# Changes to a minibinder against ATP synthase subunit delta

The target was ATP synthase subunit delta from Thermotogota.

Target sequence: MRFSAVAGRYARALLNVAIEKEKEEEYLRFLDLVCQIYESSRELFDNPILKPEKKISLIKEIMKSFGQEMDEFQERFLTLVFERKRQKLLRNIRDLFEYEKILSEQKVPANLSIAHSPEDEELSLLRKFVRKYALKDPVFDISIDESLIAGALVEFEGFRLDTTVQGRLKRIAREALKRGEMS

Starting binder: MPPTLEEIAAMAAARLEAEGYSLEDYGVDLQEAFDGFMERVENYPLIRSNPKIFKIFMYIYLLVILEKRRRRR

Predicted starting complex, target first:
């Protein structure tokens, strides 16, 4: 893979937002359409005679003709790309976004230990967190463990996320011992 | 009857006139600009087959020409 580090940063930032909003498919369609618009007239969109704000306004107008609206984060993303004169990377950003999106959709079995039976919203937040940080879609095997007090412990294949109150208390106690004057 | 591509280009030019540009003041011949634009988009069916898309891109093309000539004055 020969994508630049810059394109990688843009693609991951956009994917993290898309995962959080549960709009990964919509964001991929956004990138597809923006790439098509840019590639249809590179000369016009690369021309510095037009300010970035005008370029974004025109892209929004073209997207509207396809029945597609740009949300506020998509607009800020494109504005940044054009302000930094990085619009030539749009195809690379789109391709890397799709690649990492596909990785983040791969199902893996995961153990979820949690103090109380989770609501669907809590499971959704845990799923999103794992997808963003491990690029895997966990299928939870749920265990109730009241000794955790609150929060969740997620474990699979070398990944460990401990947001429990029990885990935080243990970390606080460990830090207090390190700062103690016992020696 | 749907408008011809030339009529759509005139609508794009009218939009620029409404925004304070004068094609005449900058010596822009609309027919010449239209012919040049058609050559540039010959192989882009996205632009040629959709009147709304064609109008927006024709507007952009004219805007770039006008802005380049404005800077030279």
């Amino acid at each position: 893979m020969r994508f630049s580090a810059v394109a990688g940063r843009y693609a991951r930032a956009l994917l993290n937002v898309a995962i959080e909003k549960e709009k990964e498919e919509e964001y991929l369609r956004f990138l597809d359409l923006v790439c098509q618009i840019y590639e249809s007239s590179r000369e016009l969109f690369d021309n510095p005679i037009l300010k970035p704000e005008k370029k974004i306004s025109l892209i929004k107008e073209i997207m509207k003709s396809f029945g597609q609206e740009m949300d506020e984060f998509q607009e800020r993303f494109l504005t940044l790309v054009f302000e930094r004169k990085r619009q030539k990377l749009l195809r690379n950003i789109r391709d890397l976004f799709e690649y990492e999106k596909i990785l983040s959709e791969q199902k893996v079995p995961a153990n979820l230990s949690i103090a109380h039976s989770p609501e669907d919203e809590e499971l959704s937040l845990l799923r999103k967190f794992v997808r963003k940080y491990a690029l895997k879609d966990p299928v939870f095997d749920i265990s109730i463990d009241e000794s955790l007090i609150a929060g969740a412990l997620v474990e699979f294949e070398g990944f460990r996320l401990d947001t429990t109150v029990q885990g935080r208390l243990k970390r606080i106690a460990r830090e207090a011992l390190k700062r103690g004057e016992m020696s | 009857m749907p408008p011809t591509l030339e009529e759509i280009a005139a609508m794009a030019a009218a939009r620029l006139e409404a925004e304070g540009y004068s094609l005449e003041d900058y010596g822009v011949d609309l027919q010449e600009a239209f012919d040049g634009f058609m050559e540039r988009v010959e192989n882009y069916p996205l632009i040629r087959s959709n009147p709304k898309i064609f109008k927006i891109f024709m507007y952009i093309y004219l805007l770039v020409i006008l802005e380049k000539r404005r800077r030279r004055r």

All structures and outcomes here were computed rather than measured, so real binding may differ.

## R40M and L46F

The predicted effect of R40M with L46F on binding, judged against the starting design, was an improvement. In binder helix 2, R40 had formed a salt bridge with target E43, whereas M40 lay against target L44. In helix 3, L46 had touched only target F66, while the larger F46 also reached L33, Q36 and I37. Extra nonpolar packing probably helped, though neither change could be credited alone. This mutant became the current lead.

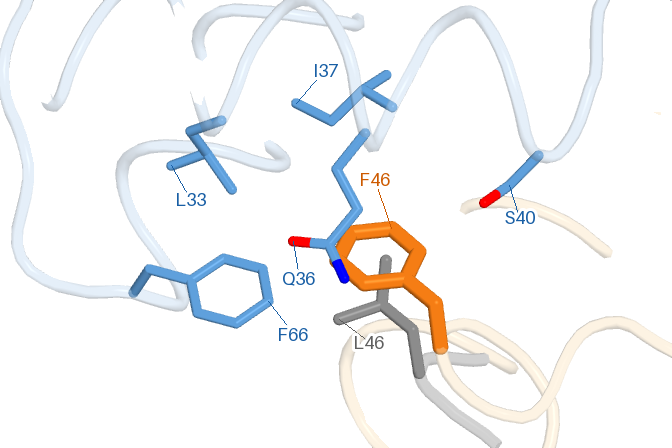
L46F, with the old side chain gray, the new one orange, and target L33, Q36, I37, S40 and F66 blue. Only one of the repeated predictions is pictured each time, with dashes for its possible hydrogen bonds; the text goes by what most predictions agree on, which may be fewer bonds.

## Y44H, F46H and I47H

The Y44H/F46H/I47H mutant was a weaker predicted binder than the current lead. Binder H44, in a loop, added a hydrogen bond to the backbone of target S40, and H47 stayed against that serine. H46, however, had no stable contact with the target. Losing the phenylalanine's packing was a plausible cause, but was not tested separately.

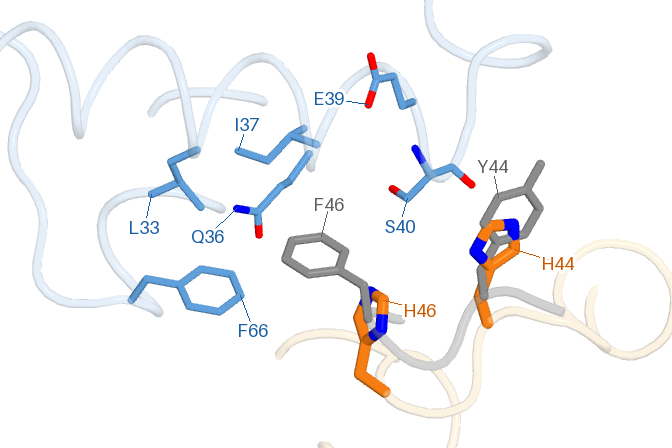
F46H and Y44H beside target L33, Q36, I37, E39, S40 and F66.

## R15N

What R15N did to predicted binding, relative to the current lead, was reduce it sharply. R15, in binder helix 1, had made a salt bridge with target E61, and the mutant could not be placed reliably on the target. Asparagine is short and uncharged, so the result suggested that this charge pair mattered.

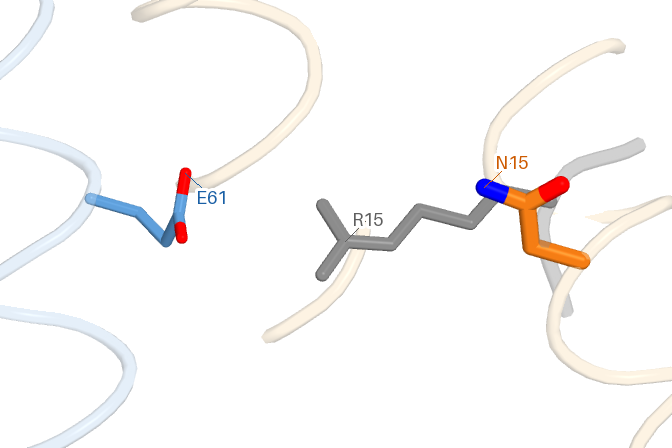
R15N beside target E61.

## V64W

Honestly, the V64W mutant looked like a large step backward in predicted binding. V64, in binder helix 4, had rested against target loop residues I49 and L50. No trustworthy bound arrangement emerged with tryptophan, whose double ring was probably too bulky for this spot.

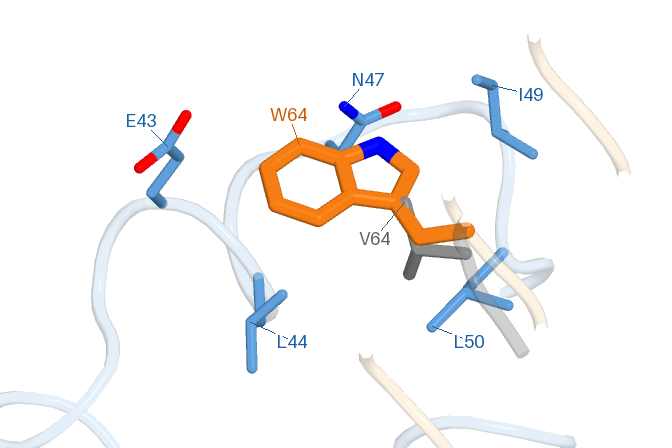
V64W with target E43, L44, N47, I49 and L50.

## Y59F

The effect of Y59F on modelled binding, judged against the current lead, was a reduction. This helix 4 residue kept its contact with target L58 but lost its hydrogen bond to target K54. Because the change removed only the hydroxyl, that bond appeared to be useful.

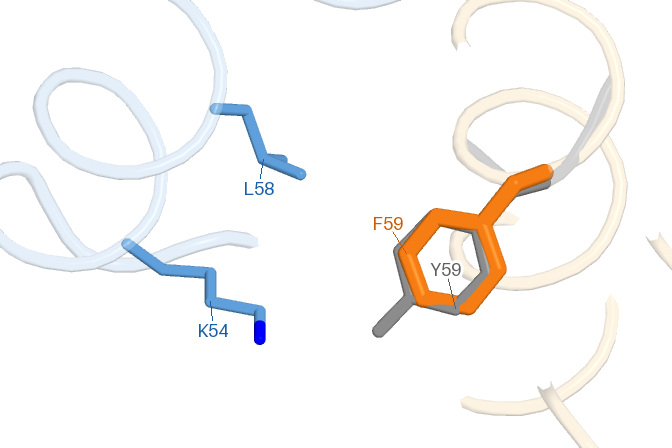
Y59F beside target K54 and L58.

## V64I

The V64I mutant was predicted to be a stronger binder than the current lead. Isoleucine retained valine's contacts with target I49 and L50 and extended to L44 and N47. One extra carbon seemed to fill available space where tryptophan had probably overfilled it. The change was carried forward.

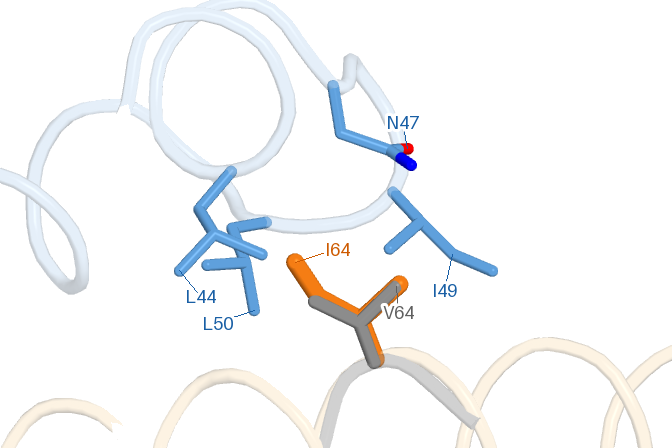
V64I among target L44, N47, I49 and L50.

## F57R

What F57R did to computed binding was cut it far below that of the current lead. F57, in binder helix 4, had nestled against target S41, F45 and I62, but the mutant's position on the target was uncertain. Burying a charge in this largely nonpolar patch was likely costly.

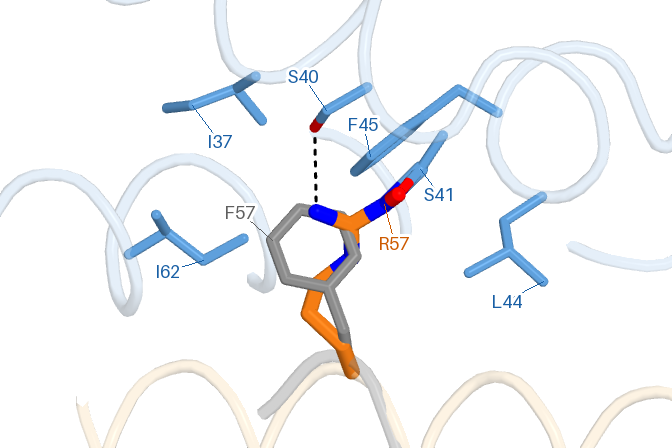
F57R with target I37, S40, S41, L44, F45 and I62.

## I53V

The I53V mutant looked like an improvement on the current lead in the predictions. Both side chains, in binder helix 4, touched target F66, so the contacts did not explain the gain. V53 was kept.

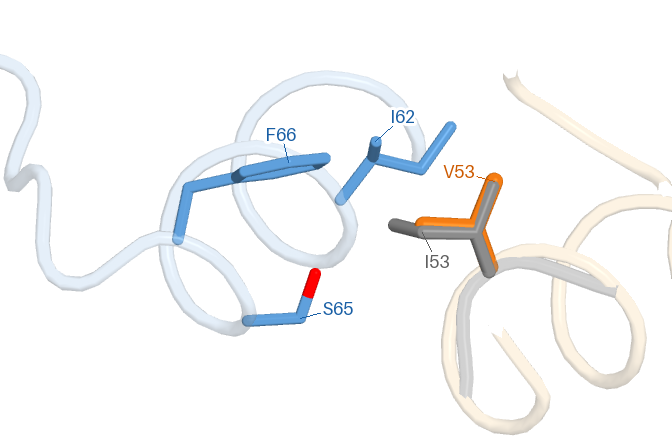
I53V near target I62, S65 and F66.

## I56L and F57L

The expected effect of I56L with F57L, judged against the current lead, was a reduction in binding. In binder helix 4, L56 met target E61 and I62 as isoleucine had. L57 kept the ring's partners and added target L44, which binder Y61 also reached. These contacts offered no clear reason for the loss, and the pairing obscured which change was responsible.

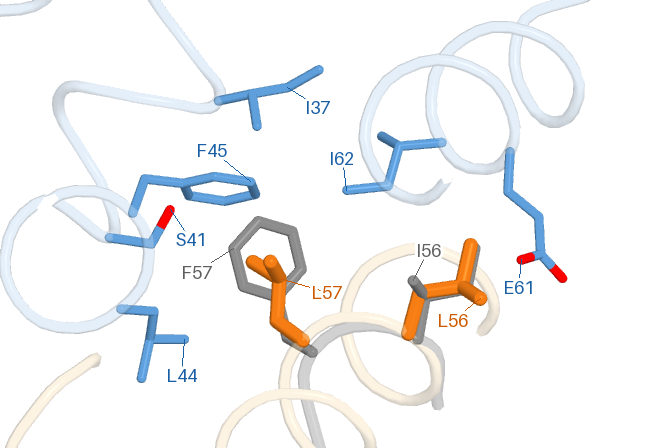
F57L and I56L with target I37, S41, L44, F45, E61 and I62.

## M40R, I56Y and Y59L

The M40R/I56Y/Y59L mutant was a far weaker predicted binder than the current lead. Binder R40 traded packing against target L44 for the original salt bridge with E43, and binder Y56 remained against target E61 and I62. Binder L59 lost the hydrogen bond to target K54 and only grazed L58. That loss echoed Y59F, although any of the three changes could have contributed.

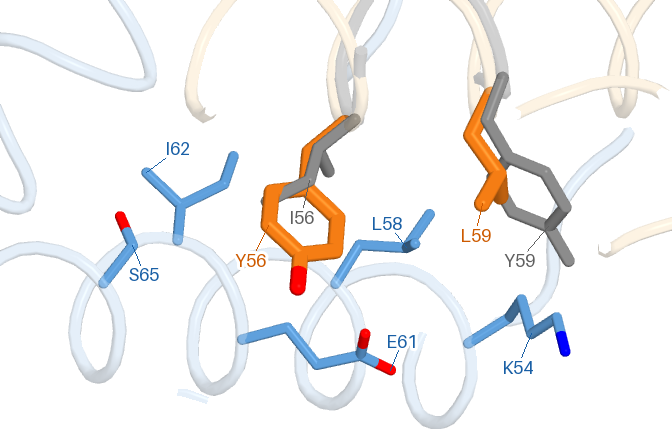
I56Y and Y59L beside target K54, L58, E61, I62 and S65.

## Y44N and I56L

What Y44N with I56L did to predicted binding, relative to the current lead, was essentially nothing. Binder N44 replaced tyrosine's packing against target S40 with a hydrogen bond to its backbone, while L56 kept the same partners. Elsewhere, binder F46 gained target S40 and binder I60 lost target F45. Gains and losses may have cancelled, and neither change was kept.

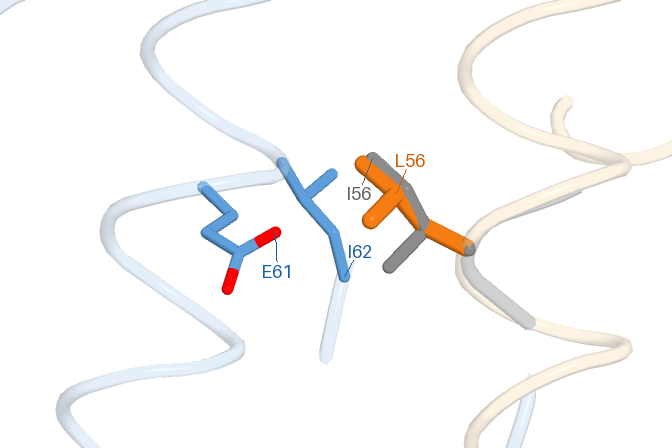
The I56L change of this pair, beside target E61 and I62.

## I56L

On its own, I56L looked like a step backward in modelled binding. Leucine still touched target E61 and I62, and binder Y61 gained target L44, so no lost contact accounted for the result. Isoleucine branches at the beta carbon and leucine one carbon farther out, which suggested that shape mattered here.

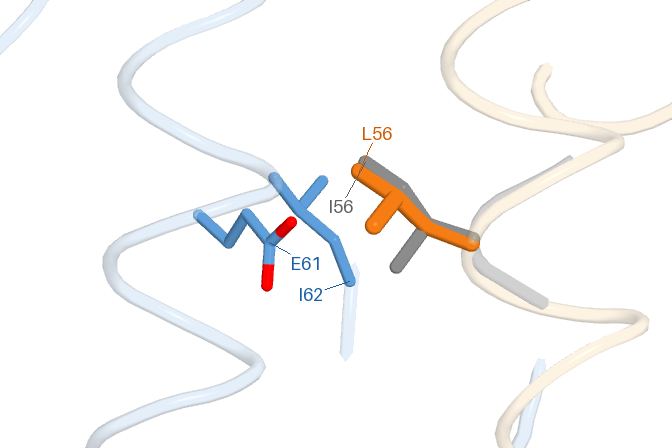
I56L with target E61 and I62.

## F57L

The computed effect of F57L on binding, judged against the current lead, was neutral. Leucine preserved the contacts with target S41, F45 and I62 and added L44. A nonpolar side chain thus seemed sufficient without a ring, which pointed to I56L as the liability in the earlier I56L/F57L pair. The current lead retained F57.

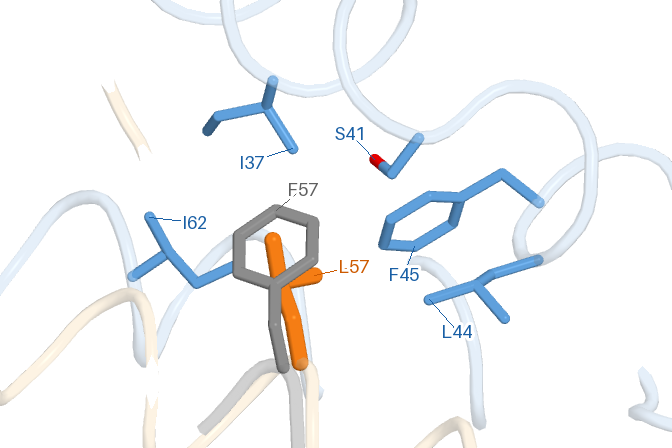
F57L among target I37, S41, L44, F45 and I62.

## I56L and I60L

The I56L/I60L mutant was expected to bind more weakly than the current lead. In binder helix 4, L60 touched target L44, F45 and L58 just as I60 had, and position 56 also kept its partners. The contacts left the decline unexplained, but I56L had caused one alone, so I60L was not necessarily harmful.

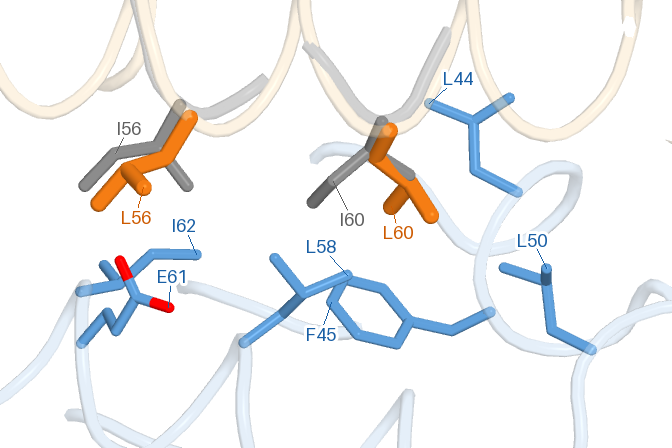
I60L and I56L with target L44, F45, L50, L58, E61 and I62.

## Y44A, I56V and I60L

What Y44A, I56V and I60L together did to predicted binding, relative to the current lead, was improve it. Binder A44 scarcely reached target S40, V56 added target L58 to E61 and I62, and L60 kept isoleucine's partners. Binder F46 also gained target I62, and F57 gained target I37 and S40. Smaller side chains at 44 and 56 may have let these rings settle closer, though no single change could be credited. All three were carried forward.

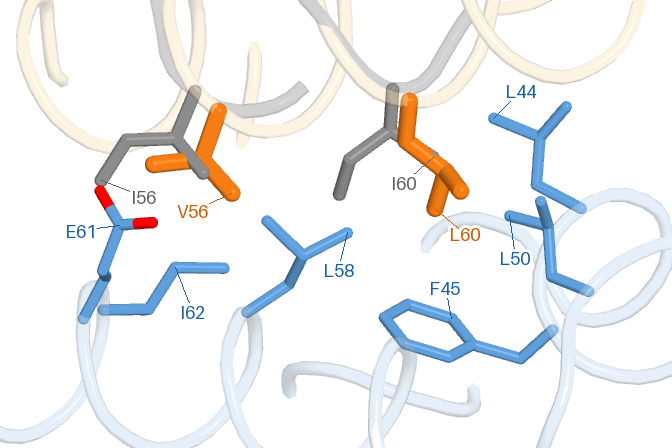
I60L and I56V with target L44, F45, L50, L58, E61 and I62.

## F57W

Honestly, the F57W mutant looked like a major setback in predicted binding. Tryptophan still met target I37, S41, F45 and I62 but lost S40, and binder F46 lost target I62. The larger ring may have wedged the surfaces apart, although the contact changes were modest for so large a drop.

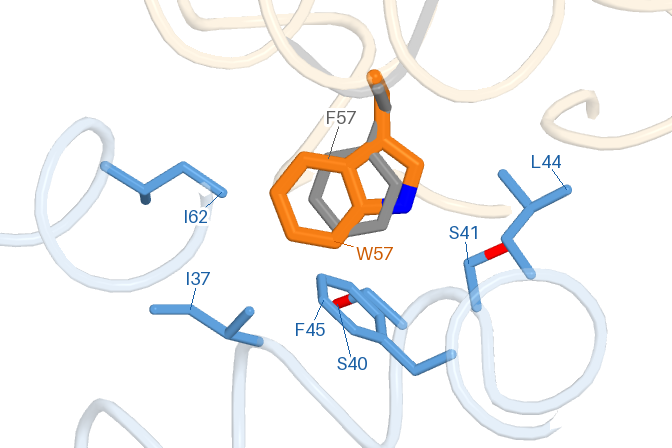
F57W among target I37, S40, S41, L44, F45 and I62.

## The final design and what the predictions favored

The best design carried R40M, Y44A, L46F, I53V, I56V, I60L and V64I. It was predicted to bind far better than the start, and its interface was modelled with confidence.

Final binder: MPPTLEEIAAMAAARLEAEGYSLEDYGVDLQEAFDGFMEMVENAPFIRSNPKVFKVFMYLYLLIILEKRRRRR

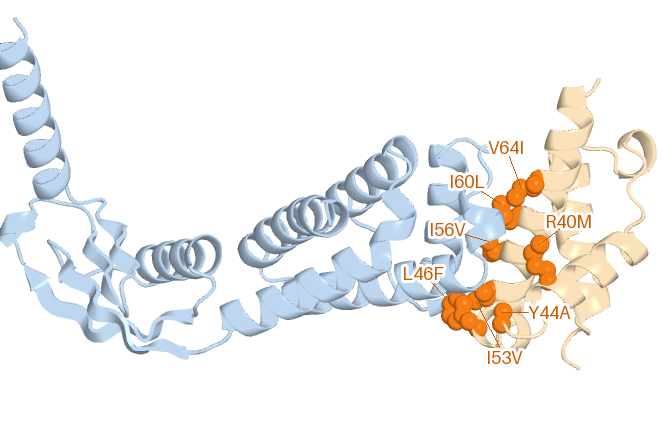
The final complex, with the target pale blue, the binder pale orange, and side chains that differ from the start as orange spheres.

The predictions favored a closely fitted nonpolar face on binder helix 4. Position 57, against target F45 and I62, accepted phenylalanine or leucine, and position 64 did best with isoleucine against target L44, N47, I49 and L50. Valine was preferred to isoleucine at 53. Position 56 appeared to suit beta-branched valine or isoleucine, and position 60 accommodated leucine or isoleucine. Outside that helix, binder F46 covered the patch around target I37 and F66, and M40 covered target L44, though their benefit was seen only jointly. Binder position 44 did not appear to need a large side chain.

The predictions also favored keeping the salt bridge from binder R15 to target E61 and the hydrogen bond from binder Y59 to target K54. They argued against tryptophan at 57 or 64, arginine at 57, leucine at 56 and, less certainly, histidine at 46.